The target is a bacterial BrnT family toxin.

Target sequence: MEFEWDKKKAKINEKKHRVSFHEAGTVFGDPLALTFNDPDNSINEFRLITFGLSRLGKKLIVSHTMRGEKTRIISARLMTKYEVKIYEEN

Starting minibinder sequence: MSRYKLSKKQRERIRRAARELEEAGFPAEAVAAFIRSGLEILEKYGLMTMDGYLEELERLARILKALAQ

Here is the predicted structure of the unmutated complex.
Amino acid sequence: MEFEWDKKKAKINEKKHRVSFHEAGTVFGDPLALTFNDPDNSINEFRLITFGLSRLGKKLIVSHTMRGEKTRIISARLMTKYEVKIYEEN
Amino acid sequence: MSRYKLSKKQRERIRRAARELEEAGFPAEAVAAFIRSGLEILEKYGLMTMDGYLEELERLARILKALAQ
């Protein structure tokens, strides 16, 4: 799987959320990751939200879309305690 | 999302097997897709128990990791 992202957005996201997009990409290696459509943000592209563990064991939510055969990472952050509870009930 | 209810121990077994397959030389995303597909097939057809599937997955991971050494 190949990733792409806007470098400025990645810096803003890492400063704001303390999660690099490099780490966010590792969530797609979690066999238990769950992906949902995000219809509220899917106006001119199919936006997706993936819940899973990063390679470092952090519980992340990654917003992404497909750009050809690449996965474009839009944002990433830690799950809240409530989101962890929902995720782990699967 | 609720396709299969996994215990904490079962989730740990799945993630451990994924790491062992990655150590055997397989790309992490391919391993994740392989395991996810297996879980989906198990849920749809129910040909074995979850613990039975995990035992087979763990055996496969041990074999492939040993062969990669």

All structures and binding effects described here are computed predictions; none has been measured.

## Trial 1

Does Ala28Gln in the binder compromise binding?

Prediction: Yes, severely. Ala28, in the binder's second helix, only grazes target Gly29, and with glutamine there the binder has no reliable modelled placement. The contacts therefore cannot explain the loss. The starting design stays.

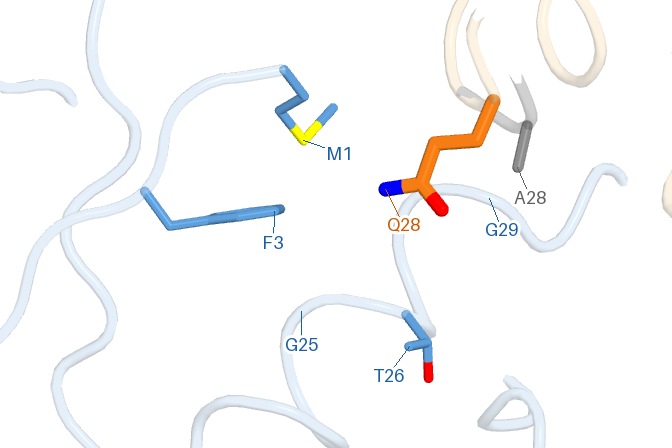
Ala28Gln, with the old side chain gray, the new one orange, and target residues including Gly25, Thr26 and Gly29 blue. In every panel, a dashed line is a polar contact in that particular model; the description keeps to bonds found in a majority of the models.

## Trial 2

After Ala28Thr/Ala32Ile, does the binder hold the target more or less tightly?

Prediction: Apparently neither. In the second helix, Thr28 still skims target Gly29, and Ile32 rests on target Gly29 and Pro31 as alanine did. Some neighbouring contacts rearrange, without net benefit, and neither substitution is kept.

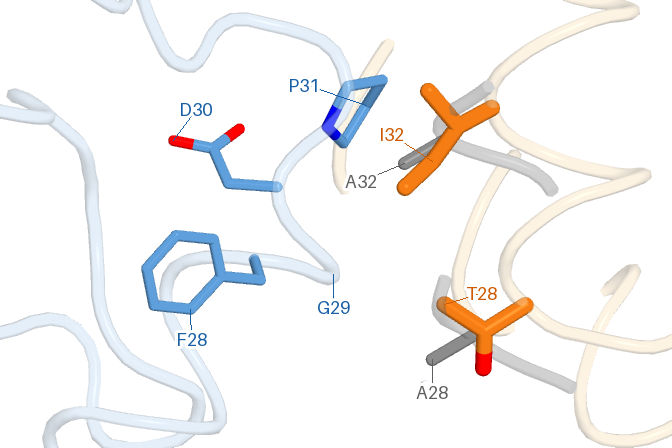
Ala28Thr/Ala32Ile beside target Phe28, Gly29, Asp30 and Pro31.

## Trial 3

Does Leu6Lys give better affinity than the best design so far has?

Prediction: Yes, better affinity. In the binder's opening loop, Leu6 hardly reaches target Leu32. Lysine lies against it and hydrogen-bonds to the backbone of target Asn90, so a hydrocarbon stem with a polar tip seems to suit this spot. Binder Arg11 also gains contacts with target Tyr87 and Glu88, although binder Arg15 loses its salt bridge to target Asp30. Lys6 is carried forward.

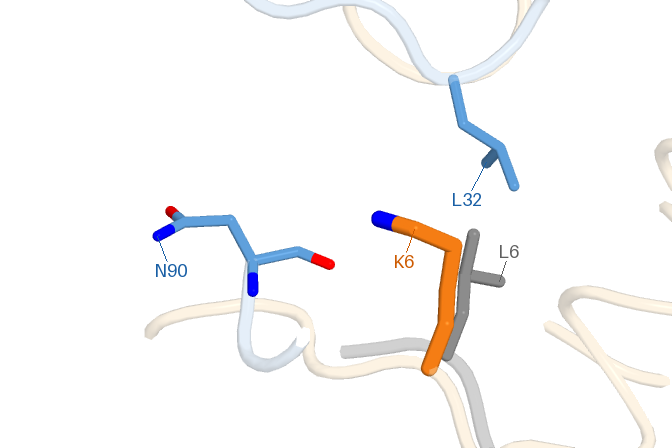
Leu6Lys with target Leu32 and Asn90.

## Trial 4

What happens to binding if Arg11Lys/Glu29Met is introduced?

Prediction: Binding increases. Lys11, in the first helix, stays against target Leu32, while its hydrogen bond to the target backbone shifts from Tyr87 to Glu88. Binder Met29 meets target Phe3, whereas glutamate lay against target Met1 and Phe28. Removing a charge from these nonpolar surroundings may help, but neither substitution is tested alone. Both are kept.

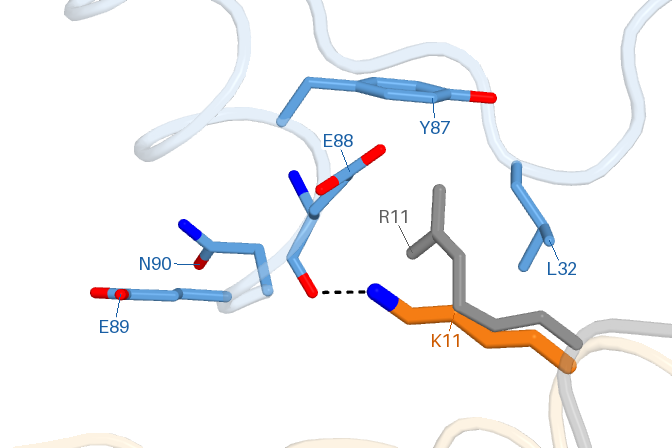
Arg11Lys with target Leu32, Tyr87 and Glu88.

## Trial 5

How does Lys5Ile affect the thermodynamic favourability of binding?

Prediction: It goes down. Binder loop residue Lys5 brushes target Glu89, while isoleucine finds no lasting contact. Losing a positive charge near the target's acidic end is a plausible cause. Lys5 stays.

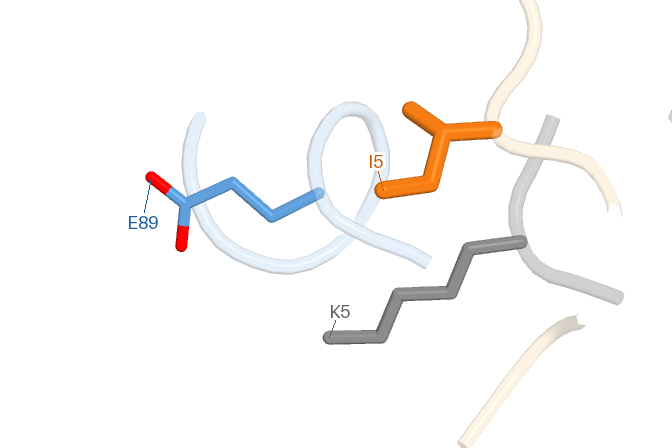
Lys5Ile near target Glu89.

## Trial 6

Does Arg15Tyr compromise binding?

Prediction: No, binding is about the same. Tyrosine in the first helix gives up the salt bridge to target Asp30 but still touches target Leu32 and hydrogen-bonds to target Tyr87. New packing against target Pro31 and Leu53 may repay the loss. With no clear gain, Arg15 stays.

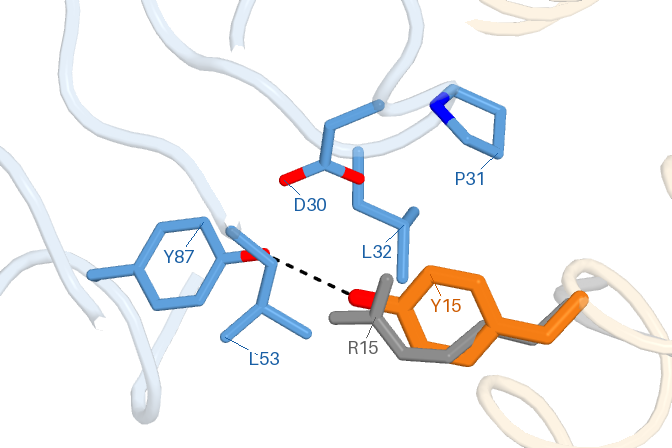
Arg15Tyr among target Asp30, Pro31, Leu32, Leu53 and Tyr87.

## Trial 7

After Lys11His/Met29Thr, is the target bound more or less tightly?

Prediction: Less tightly, it seems. Binder His11 still touches target Leu32 but lacks the hydrogen bond to the target's Glu88 backbone. Binder Thr29 exchanges target Phe3 for Met1 and Phe28. Shorter reach at either position could be responsible, and both substitutions are dropped.

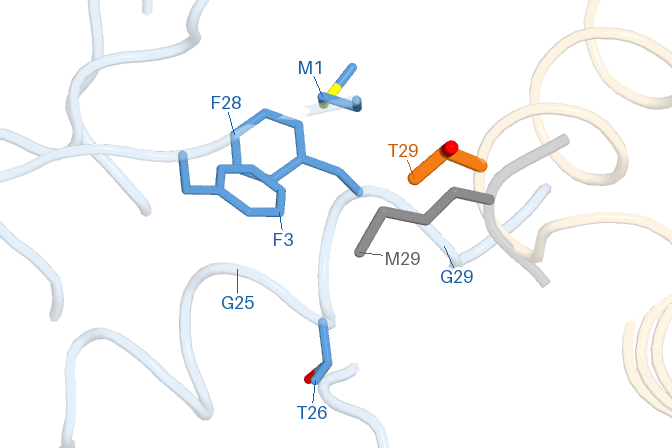
Met29Thr with target Met1, Phe3 and Phe28.

## Trial 8

Does Lys6Phe/Ala28Lys improve on the affinity of the best design so far?

Prediction: No, affinity is far poorer. Binder Phe6 retains contact with target Leu32, and binder Lys28 settles against target Gly29, but the salt bridge from binder Glu22 to target Arg55 disappears. A new positive charge near that arginine may be unfavourable, though losing Lys6 could also matter. Neither is kept.

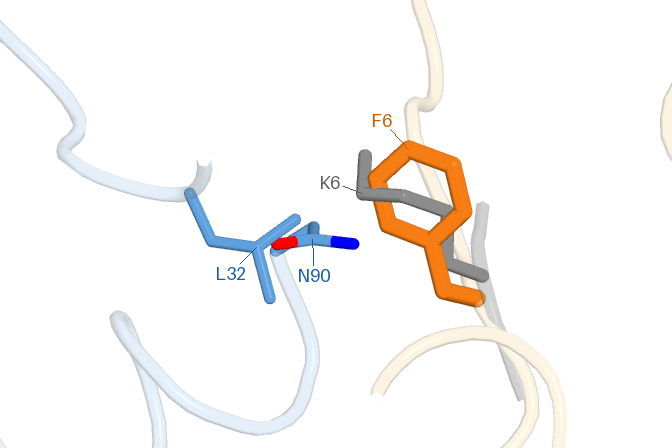
Lys6Phe with target Leu32 and Asn90.

## Trial 9

Suppose Lys5Leu/Arg15Met/Ala32Leu is introduced. What happens to binding?

Prediction: Binding decreases sharply, and no dependable bound arrangement emerges. The binder loses the positive charges that faced target Glu89 and Asp30, and adds bulk where Ala32 sat against target Gly29, Asp30 and Pro31. Since Tyr15 and Ile32 were tolerated earlier, neither the lost salt bridge nor size alone is a convincing explanation. All three are discarded.

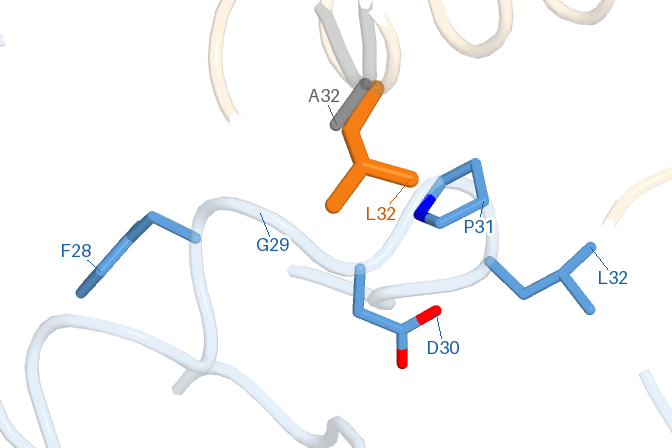
Ala32Leu laid onto the earlier design's pose, beside target Gly29, Asp30 and Pro31.

## Trial 10

How is the favourability of binding affected by Met1Asn/Ala18Ser/Ala28Gln?

Prediction: It goes up. Binder position 1 has no stable target contact before or after, and Ser18 in the first helix rests on target Pro31 as alanine did. Binder Gln28 now lies against target Gly29 and Arg55 and hydrogen-bonds to the arginine. That is the most visible change, but it need not be the cause: the same substitution fared very badly in the starting design. All three are carried forward.

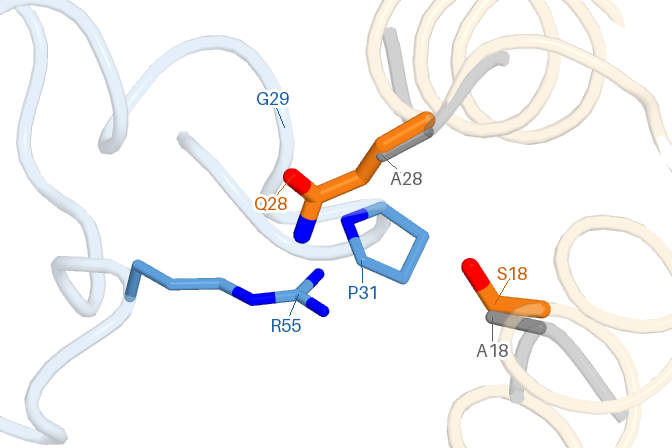
Ala18Ser/Ala28Gln with target Gly29, Pro31 and Arg55.

## Trial 11

Is binding compromised by Ser18Trp?

Prediction: Yes, greatly. Tryptophan still touches target Pro31 and even adds a hydrogen bond to the backbone of target Gly29, but binder Gln28 loses its packing on that glycine. The large ring probably crowds a site that accommodates alanine or serine. Ser18 stays.

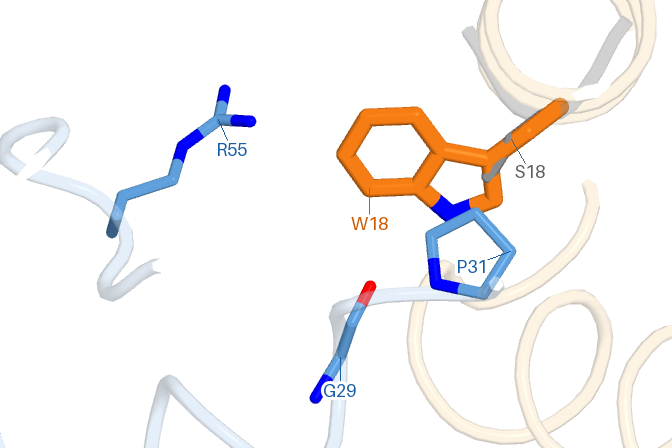
Ser18Trp with target Gly29, Pro31 and Arg55.

## Trial 12

With Lys11His/Ile14Leu/Gln28His, does the binder grip more or less tightly?

Prediction: Much less tightly, it seems. In the first helix, Ile14 spans target Pro31 and Leu32, whereas leucine reaches only Leu32. Binder His11 loses the hydrogen bond to the target's Glu88 backbone but keeps the one to Asn90. Binder His28 preserves the contacts with target Gly29 and Arg55 and adds a backbone hydrogen bond, so positions 11 and 14 are the likelier causes. None is kept.

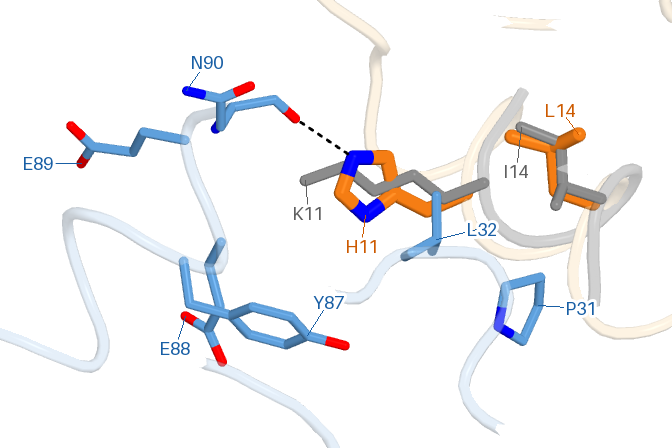
Lys11His/Ile14Leu with target Pro31, Leu32, Glu88 and Asn90.

## Trial 13

Does Lys6Ser/Ile35Leu give better affinity than the best design so far?

Prediction: No, much poorer affinity. Binder Ser6 leaves target Leu32 and only grazes target Asn90, while Leu35 in the second helix touches target Pro31 as isoleucine did. Serine may be too short, although altered branching at position 35 could contribute. Both are dropped.

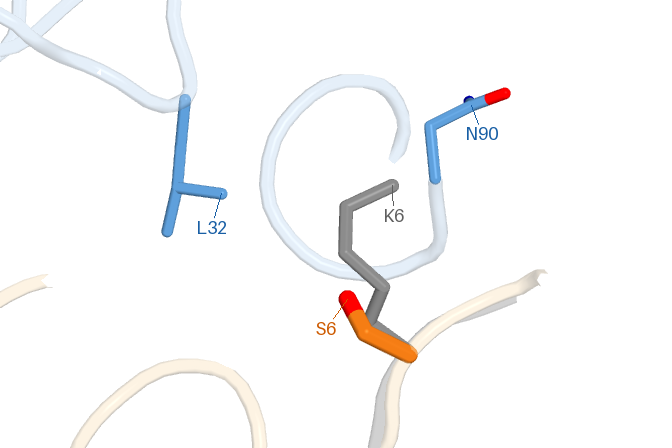
Lys6Ser with target Leu32 and Asn90.

## Trial 14

What happens to binding on introducing Lys11Val/Ile35Phe/Arg36Ile?

Prediction: Binding decreases steeply. Binder Val11 still touches target Leu32, and Phe35 and Ile36 in the second helix touch target Pro31. However, hydrogen bonds to the target backbone vanish: those from Lys11 to Glu88 and Asn90, and from Arg36 to Phe28 and Asp30. Nonpolar side chains cannot replace them, which probably contributes to the loss. None is kept.

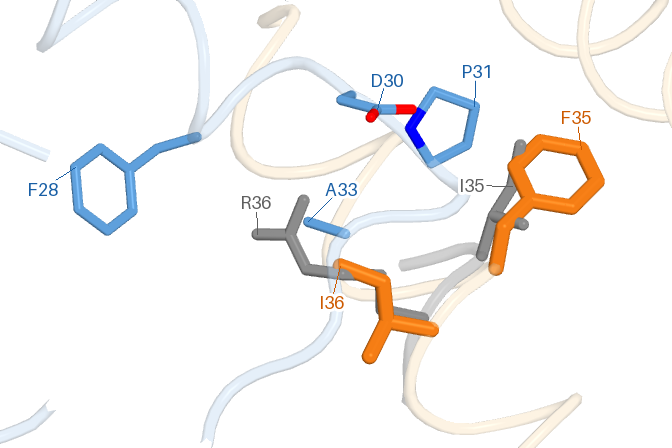
Ile35Phe/Arg36Ile with target Phe28, Asp30, Pro31 and Ala33.

## Trial 15

How does Lys5Arg/Gln28Glu change the favourability of binding?

Prediction: It is essentially unaffected. Binder Arg5 keeps the positive charge but touches target Glu89 more lightly. Binder Glu28 turns the hydrogen bond with target Arg55 into a salt bridge, perhaps gaining little once the cost of shedding water is paid. Neither is adopted.

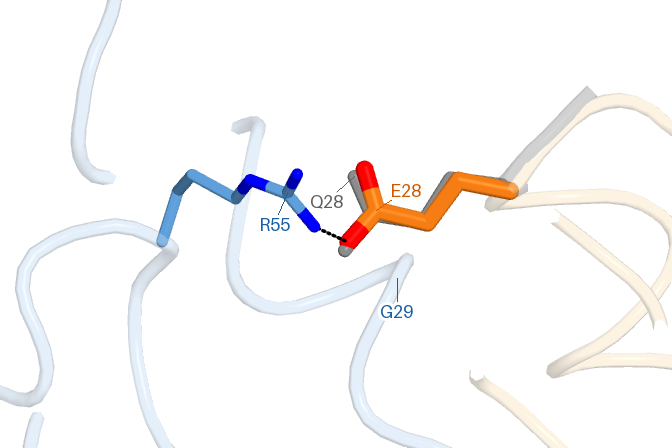
Gln28Glu with target Gly29 and Arg55.

## Trial 16

Does Gln28Ala compromise binding?

Prediction: No, binding is roughly unchanged. Alanine loses contact with target Arg55 and only skims target Gly29, so glutamine's contacts appear dispensable. This suggests that the gain in trial 10 owes more to Met1Asn, Ala18Ser or both, although their contacts do not show why. Gln28 stays.

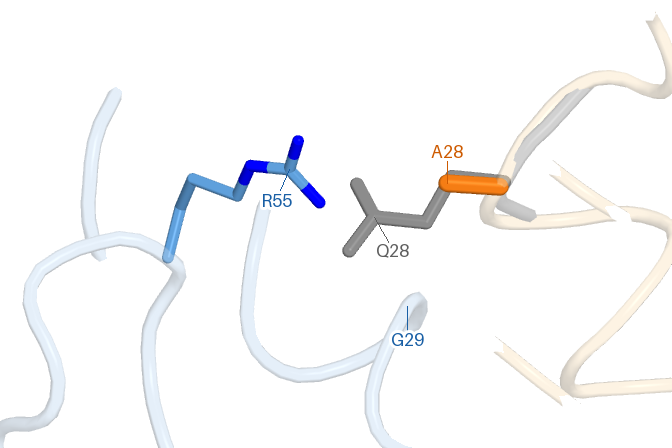
Gln28Ala with target Gly29 and Arg55.

## What this target wants from a binder

The best design overall comes from trial 10. It carries Met1Asn/Leu6Lys/Arg11Lys/Ala18Ser/Ala28Gln/Glu29Met, has a confidently modelled interface, and is predicted to bind far better than the starting design.

Final sequence: NSRYKKSKKQKERIRRASRELEEAGFPQMAVAAFIRSGLEILEKYGLMTMDGYLEELERLARILKALAQ

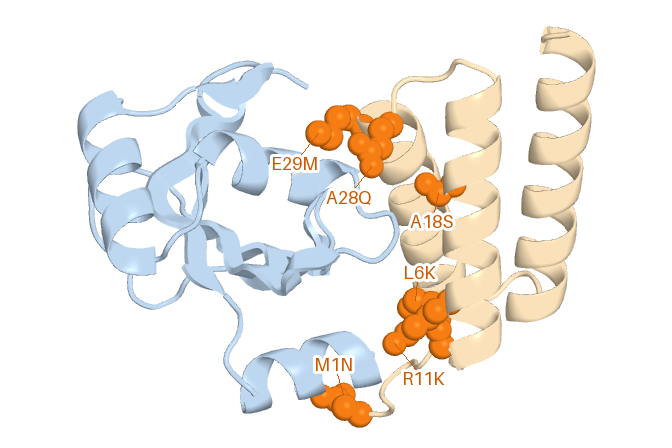
The whole final complex, with the target pale blue, the binder pale orange, and side chains that differ from the start as orange spheres.

The predictions favour a close fit around target Pro31 and Leu32, supplied by binder Ile14, Ile35, Ala32 and a small residue at position 18. Around this centre they favour long, positively charged binder side chains: Lys6 against target Leu32, Lys5 near target Glu89, and Lys11 and Arg36 donating hydrogen bonds to the target backbone. At the edges, binder Met29 covers target Phe3 and Phe28, and binder Glu22 pairs with target Arg55.

Some binder positions allow a choice. Position 15 accepts arginine or tyrosine, and in the final design position 28 accepts glutamine, glutamate or alanine.

The predictions disfavour tryptophan at binder position 18 and isoleucine at 5. With less certainty, because the substitutions come in combinations, they also disfavour shortening Lys6 or Lys11, reshaping Ile14 or Ile35, placing lysine at 28, and making position 36 nonpolar.